Engineer: The target is the Sporulation initiation factor Spo0A C-terminal domain-containing protein from Ruminococcus sp., possibly one domain of it: MKNIIKEAAKQNNVSVKEVHREIGAAIDEGMKCTDPYAIEFWKQFGGKKPTVEQFLKALSACVSSEISKA

The starting nanobody, numbered sequentially along its chain, is: QVQLQESGGGLVQAGGSLRLSCTVSGRTSSTYAIGWFRQAAGKGREFVAAMISHTGVAYHTDSVKGRFTISKDSAKNTMYLQMNSLKPEDTAVYYCAHGNAIVFLRRPEEYDNWGQGTQVTVSS

Folding the sequences together gives this model.
């Protein structure tokens, strides 16, 4: 959902630009990780840093798949 | 109702290793992050590490980077904190936490559910 950034900004009383920056920093940190699961996740972006929007889309797909156990 | 239970704490000599576990149980509609925090006596909760669920995206505070590794068992709803090269300064109660946060993962207020904590004591 494209409103994830707006919701985080509202809940944390910060600007949308600040939320975007924080997610970008989290991507930077995560891409430095050498864990096999991190490496597999990042492969879907062809070795390039995804945009924040691309990252959030990929994350939403993963989370929905995981939490749909009945 | 989401419930978190930490385990794996204990007494260990400096330079030793421990693996903490955080088991998530109950029904959940979404989970974006599992975080590890610690609280030494007389101090507030300090961010240790977090992982965005299912992605392997992980963040560690500088003082534990290279020594602690957060991981997940995909066959269970269990998150691990592997702690190597332990120092007396790592002595604390360690808490796992769960929330829908994607941003500001180092802030305790971003997490909705907390475990009861597990004591880690590192002797010199």
């Amino acid at each position: 959902m494209k409103n994830i950034i707006k919701e985080a900004a509202k809940q944390n009383n910060v600007s949308v630009k600040e939320v975007h920056r924080e997610i970008g920093a989290a991507i930077d940190e995560g891409m430095k990780c050498t864990d096999p699961y991190a490496i597999e996740f990042w492969k879907q972006f062809g070795g390039k840093k995804p945009t924040v929007e691309q990252f959030l889309k990929a994350l939403s797909a993963c989370v929905s798949s995981e939490i749909s156990k009945a | 109702q989401v419930q978190l239970q930490e385990s794996g704490g204990g007494l260990v000599q400096a330079g030793g290793s421990l693996r903490l576990s955080c088991t998530v149980s109950g029904r959940t509609s979404s989970t974006y992050a599992i975080g590890w925090f610690r609280q030494a006596a007389g101090k507030g909760r300090e961010f240790v590490a977090a992982m965005i669920s299912h992605t392997g995206v992980a963040y560690h505070t500088d003082s534990v980077k290279g020594r602690f590794t957060i991981s997940k068992d995909s066959a269970k709803n269990t998150m691990y904190l592997q702690m190597n090269s332990l120092k007396p300064e790592d002595t604390a109660v360690y808490y796992c936490a769960h929330g829908n946060a994607i941003v500001f993962l180092r802030r305790p207020e971003e997490y909705d559910n907390w475990g009861q904590g597990t004591q880690v004591t590192v002797s010199s």

Analyst: The structures and effects discussed here are predictions from a structural model, plausible but never measured.

Engineer: Does the binder's I102L+R106G variant represent a predicted improvement in binding?

Analyst: No, a predicted regression. In the starting binder's CDR3, I102 rests against target L56 and L59, and R106 forms a salt bridge with target E22. The variant cannot be placed reliably. Glycine cannot supply that bridge, but either change could be responsible.

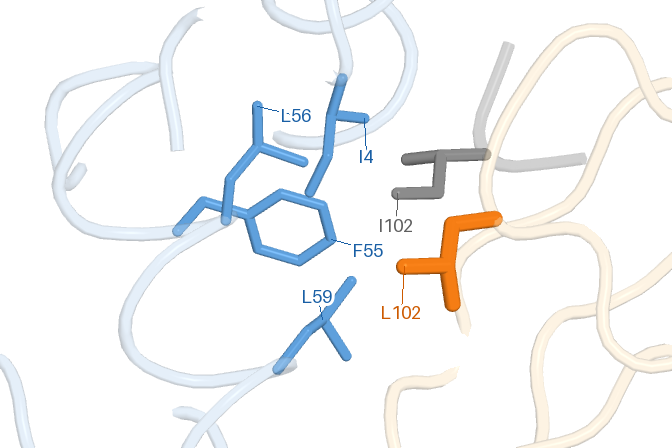
Binder I102L near target I4, F55, L56 and L59, with the old side chain gray, the new one orange and target residues blue. The close-ups each come from a single predicted structure, whose polar contacts are dashed; the text goes by what most predictions agree on, which may be fewer bonds.

Engineer: Is R106M+E110Q expected to strengthen binding?

Analyst: No, predicted binding gets weaker, again without a dependable pose. Methionine is long but lacks the charge to pair with target E22, while binder E110, also in CDR3, has no consistent contact to lose. I suspect the missing salt bridge, though neither change is isolated.

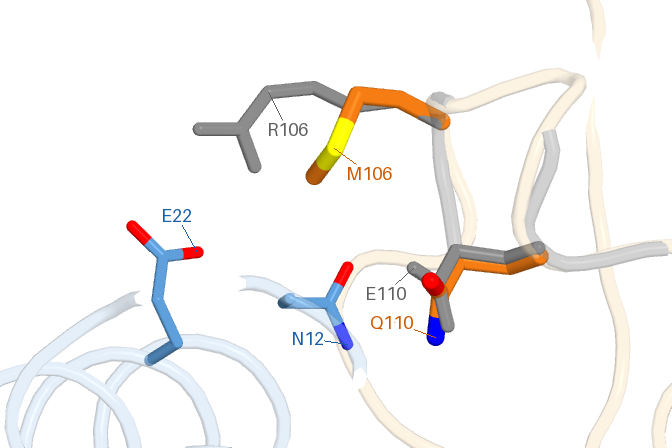
Binder R106M+E110Q laid onto the earlier pose, with target N12 and E22.

Engineer: Does Y59E+I102P tend to improve or spoil modelled binding?

Analyst: It seems to do neither, so the starting design remains the incumbent. In CDR2, binder Y59 has no lasting contact, and glutamate there sits near the like charge of target E22. Proline gives up the contacts with target L56 and L59. However, the binder shifts, bringing its F104 against target V19 and its R107 against N12, which may compensate.

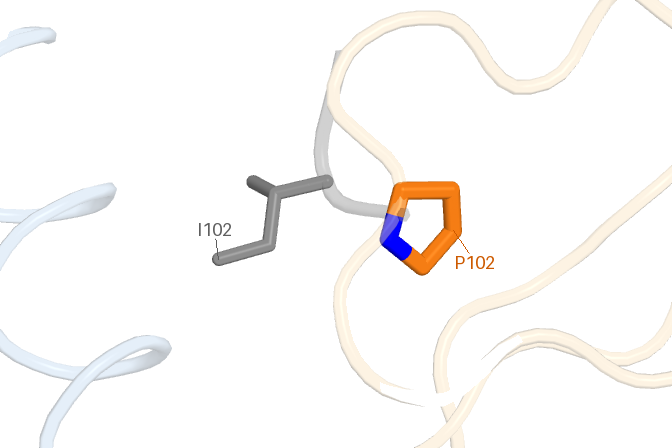
Binder I102P, with the old binder laid onto the new pose and no target residue close enough to draw.

Engineer: Is R27I+I102L a predicted improvement?

Analyst: Yes, and it becomes the incumbent. In CDR1, R27 loses its hydrogen bond to the backbone of target A70, and isoleucine finds no regular partner. Binder L102 keeps target L59 but releases L56. Meanwhile, binder F104 settles against target V19 and I23, and R107 against N12. That added packing may explain the gain, though neither change can take the credit alone.

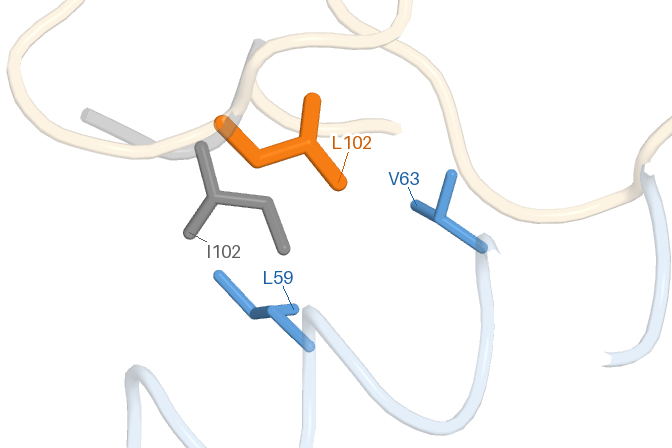
Binder I102L beside target L59 and V63, with the old binder laid onto the new pose.

Engineer: Does T31D strengthen binding in the model?

Analyst: No, modelled binding weakens. Binder T31, in CDR1, only grazes target L59, C62, V63 and E66. Aspartate presses more closely on C62 and V63, but binder H54 loses target Y37 and F104 loses I23. A carboxylate probably sits poorly between nonpolar side chains and the acidic E66.

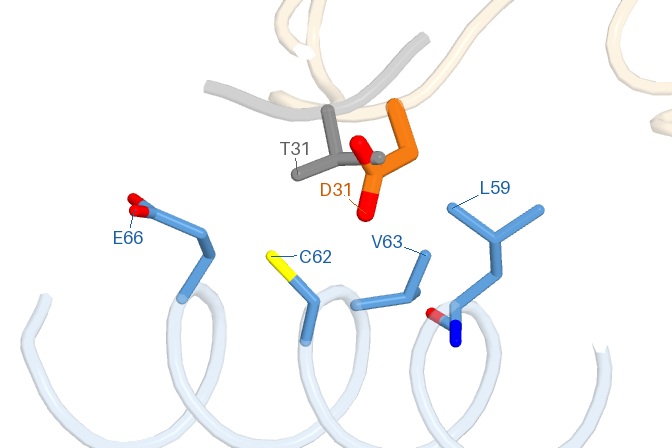
Binder T31D with target L59, C62, V63 and E66.

Engineer: Would you expect I52F+N100Y to improve or spoil binding?

Analyst: To spoil it badly, and no convincing pose emerges. Binder I52, in CDR2, nestles against target F55 and L59, while N100, in CDR3, has no stable contact. Phenylalanine may crowd that hydrophobic patch, or tyrosine may disturb CDR3.

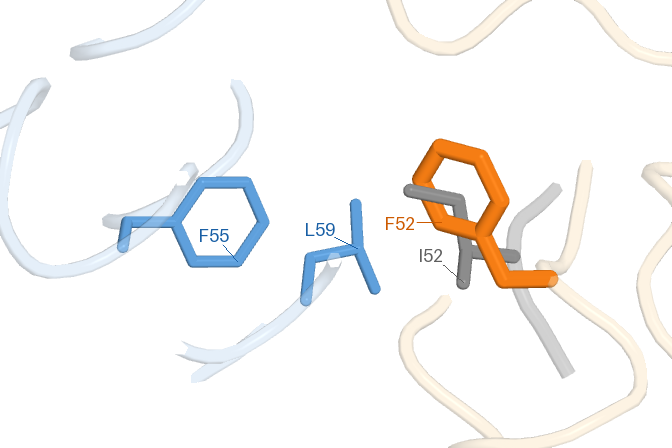
Binder I52F with target F55 and L59.

Engineer: Does V57F+L102V represent a predicted improvement?

Analyst: No, a large predicted regression, with the placement uncertain. Binder V57, in CDR2, fits among target A26, W42 and F55, where an aromatic ring may be too big. Shortening binder L102 could also cost its contact with target L59, and the two effects cannot be separated.

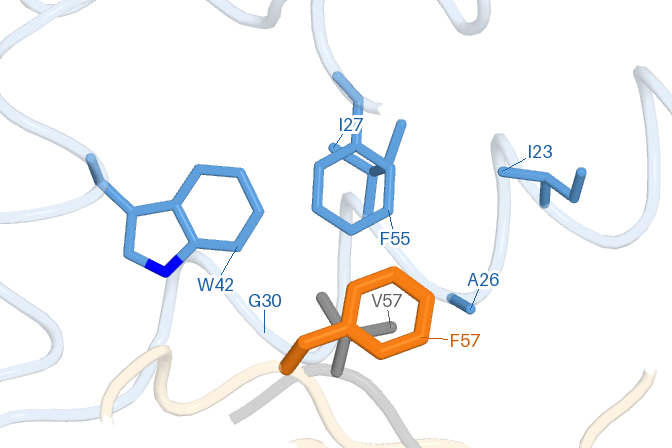
Binder V57F with target residues including A26, W42 and F55.

Engineer: Is T55F expected to strengthen binding?

Analyst: No, predicted binding gets much weaker. Binder T55, in CDR2, lies against target F41 and has a backbone hydrogen bond with W42. Aromatic neighbors might seem to invite phenylalanine, but the variant has no trustworthy pose, which suggests too little room.

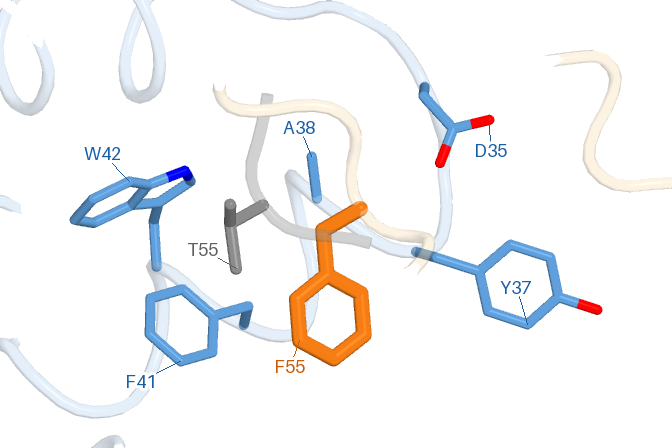
Binder T55F laid onto the earlier pose, with target Y37, A38, F41 and W42.

Engineer: And does T55Y tend to improve or spoil the prediction?

Analyst: It spoils it severely, and the pose is again unresolved. Tyrosine restores a hydroxyl, but on the far end of a large ring. The close approach to target F41 and W42 probably needs something as compact as threonine.

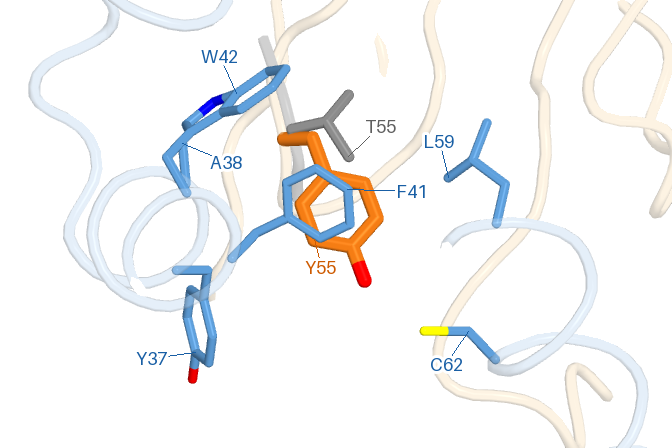
Binder T55Y laid onto the earlier pose, with target residues including F41, W42 and L59.

Engineer: Is Y59L an improvement in computed binding?

Analyst: No, a steep computed regression. In the incumbent, binder Y59 now covers target I23 and A26, and with leucine there is no reliable placement. Tyrosine's reach or flat ring may matter. The earlier, roughly neutral Y59E design came with another change and before this contact formed, so the need seems to depend on the pose.

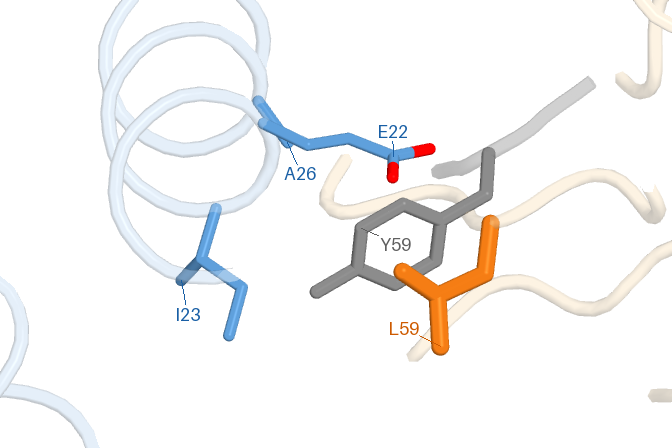
Binder Y59L with target E22, I23 and A26.

Engineer: Does S29L+S30H strengthen predicted binding?

Analyst: Yes, it does, giving a new incumbent. In CDR1, S29 only brushes target E66, whereas leucine lies against E66 and I67. Histidine gives up one of S30's hydrogen bonds to E66, keeps the backbone one and reaches target Y37. Binder T31 gains target V63, while V103 loses L56. The larger pair plausibly buries more surface, but their individual shares are unknown.

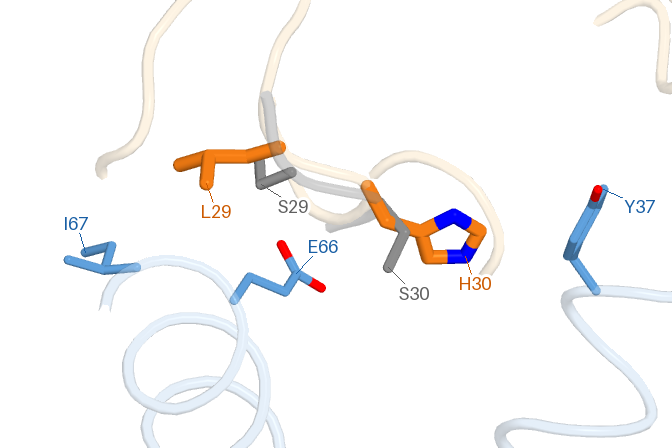
Binder S29L+S30H with target Y37, E66 and I67.

Engineer: Would you expect R106K to improve or spoil binding?

Analyst: To improve it, and it is carried forward. Lysine preserves the salt bridge with target E22. Binder V103 regains target L56, and binder D62 no longer sits near the like charge of E22. Lysine may hold the charge pair in a geometry that suits the surrounding loops better.

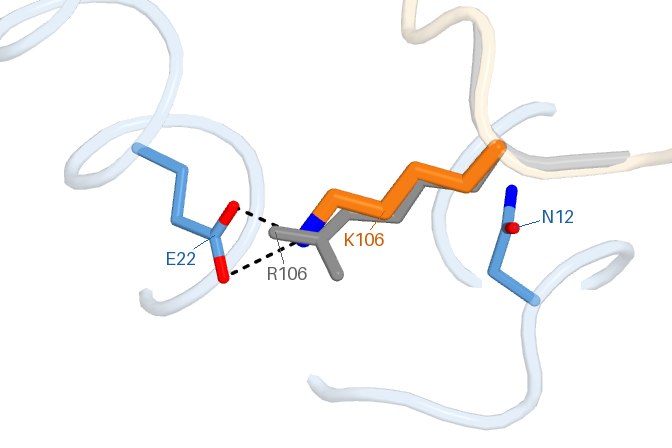
Binder R106K with target N12 and E22.

Engineer: On this incumbent, does T31D represent a predicted improvement?

Analyst: No, this time a large predicted regression. Binder T31 now rests on target V63 and hydrogen bonds to E66, including through the backbone. Aspartate only skims E66. Binder L29 loses E66 and I67, and H30 loses its backbone bond to E66. A new salt bridge from framework K72 to target D35 does not make up for this. Repulsion from E66 probably dislodges CDR1, which now has more to lose.

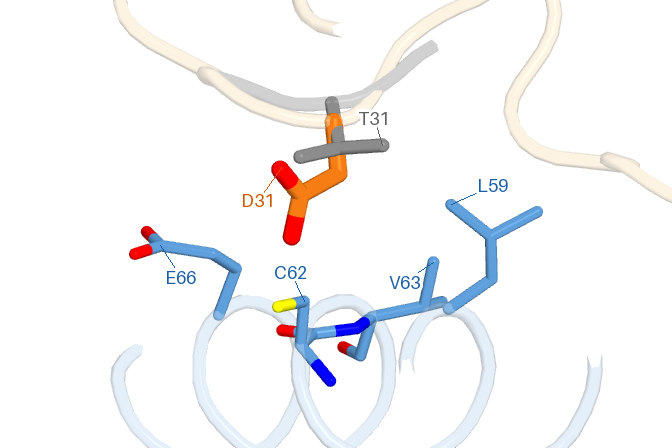
Binder T31D beside target L59, C62, V63 and E66.

Engineer: Is A101E expected to strengthen binding?

Analyst: Yes, predicted binding strengthens, and this becomes the incumbent. Neither alanine nor glutamate at this CDR3 position touches the target consistently, so the contacts do not explain the gain.

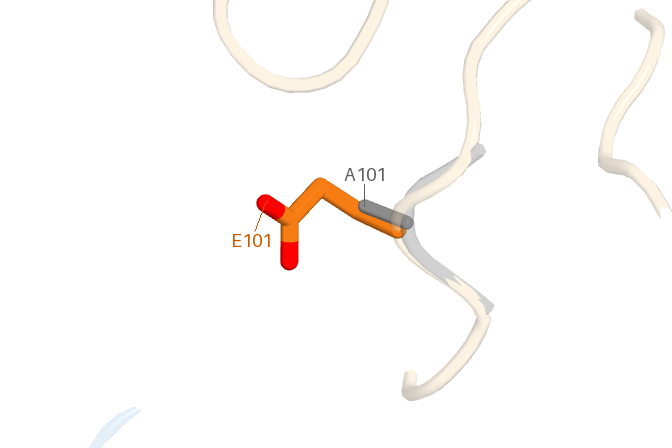
Binder A101E, with no target residue close enough to draw.

Engineer: Does T55V tend to improve or spoil modelled binding?

Analyst: It tends to spoil it. Valine keeps the contact with target F41 and the backbone bond with W42, and adds packing against W42, but binder I52 loses target F55. Valine is about threonine's size, so compactness alone seems insufficient. Replacing the hydroxyl with a methyl may subtly reseat CDR2.

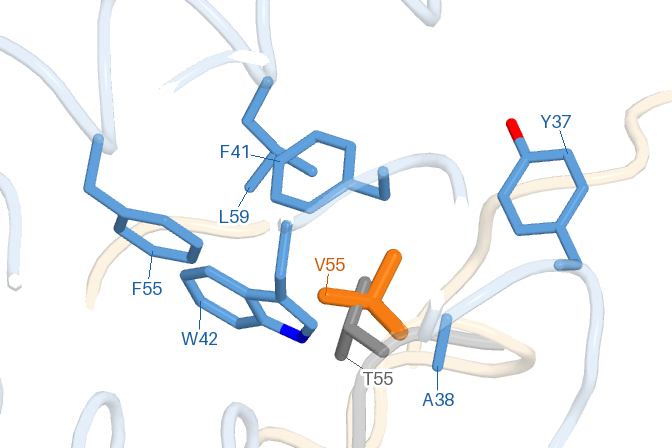
Binder T55V with target residues including F41, W42 and F55.

Engineer: Is G56R+L102R a predicted improvement?

Analyst: No, a large predicted regression. Binder G56, in CDR2, lies lightly against target E29, G30, C33 and A38, whereas arginine reaches D35 and Y37. Binder R102 gives up target L59. The pose moves: binder T55 gains a backbone bond with target A38 and V57 meets G30 and A38, but L29 loses E66 and I67, and H30 loses Y37. Bulk at 56 or charge beside a hydrophobic patch could each be the cause.

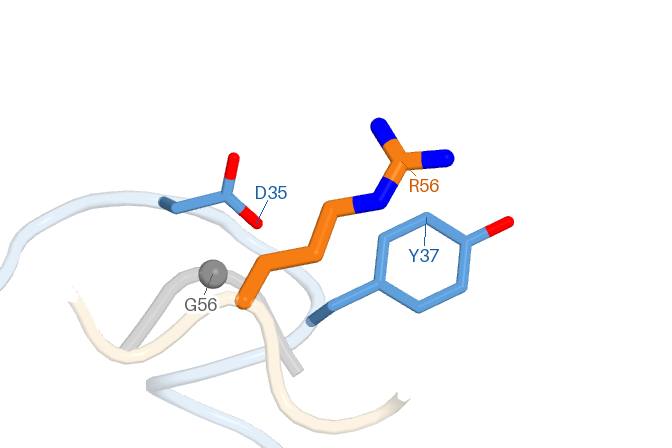
Binder G56R with target D35 and Y37, the old binder laid onto the new pose.

Engineer: Does G56T+V103F strengthen binding in the model?

Analyst: No, modelled binding gets far weaker, with no credible pose. Threonine adds a branched side chain where glycine lies near the target, and phenylalanine enlarges a CDR3 residue already touching target I4. Crowding is plausible at either site.

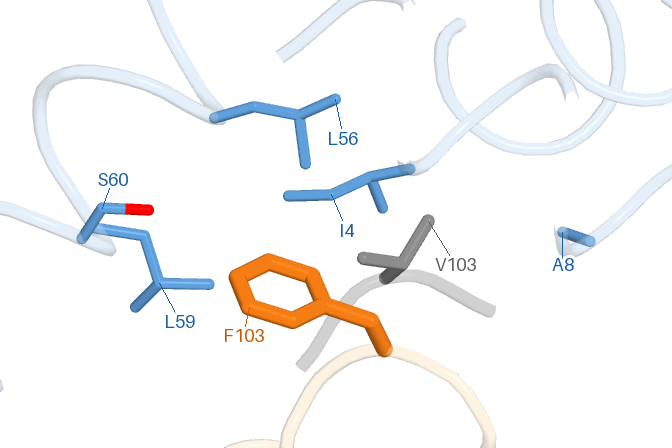
Binder V103F with target I4, A8, L56, L59 and S60.

Engineer: Would you expect F104I+R107Q to improve or spoil binding?

Analyst: To spoil it considerably. In CDR3, F104 spans target N12, V19, E22 and I23, while isoleucine meets only A8. Binder R107 hydrogen bonds to target Q11 and lies along Q11 and N12, which glutamine hardly reaches. Binder I52 also loses target F55. Both replacements are smaller and probably cover this surface less well, though their costs cannot be apportioned.

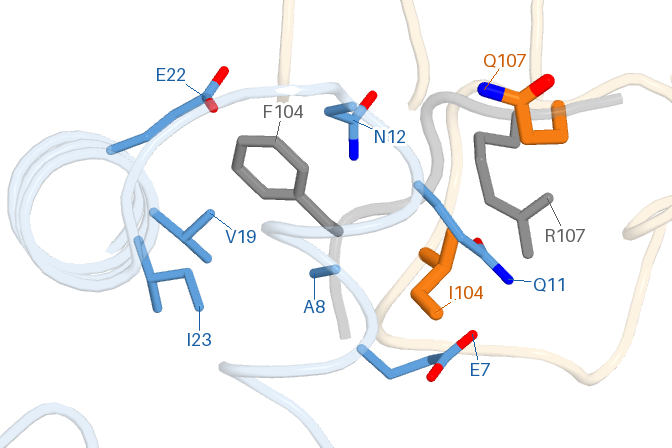
Binder F104I+R107Q with target residues including A8, Q11, N12, V19, E22 and I23.

Engineer: Which design is best overall?

Analyst: The incumbent carrying R27I+S29L+S30H+A101E+I102L+R106K. It is predicted to bind far better than the starting design, with a confidently modelled interface: QVQLQESGGGLVQAGGSLRLSCTVSGITLHTYAIGWFRQAAGKGREFVAAMISHTGVAYHTDSVKGRFTISKDSAKNTMYLQMNSLKPEDTAVYYCAHGNELVFLKRPEEYDNWGQGTQVTVSS

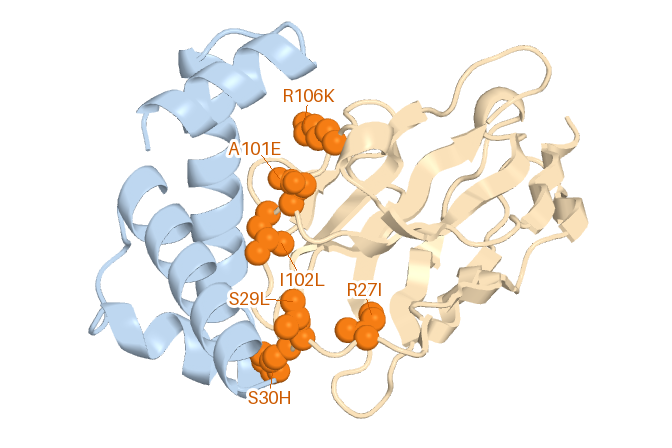
The whole final complex, with the target pale blue, the binder pale orange and side chains that differ from the start as orange spheres.

Engineer: What does this target want from a binder?

Analyst: The predictions favor close packing across its helices by all three CDRs. In CDR1, they favor leucine at 29 against target E66 and I67, histidine at 30 against Y37, and threonine at 31 bonding to E66. In CDR2, they favor compact I52, T55 and V57 against the patch formed by target F41, W42, F55 and L59, glycine at 56, and tyrosine at 59 over I23 and A26. Binder H54 and framework S74 add support around target Y37.

In CDR3, they favor aliphatic residues at 102 and 103 for target L59 and I4, phenylalanine at 104 over V19 and I23, a positive charge at 106 for E22, preferably lysine, and arginine at 107 for Q11 and N12. Glutamate at 101 helps for reasons that remain unclear.

The clearest things to avoid are aspartate at 31, aromatics or valine at 55, and leucine at 59. With less certainty, since those changes come in pairs, the predictions also disfavor enlarging 52, 56, 57 or 103, shrinking 104 or 107, and removing the charge at 106.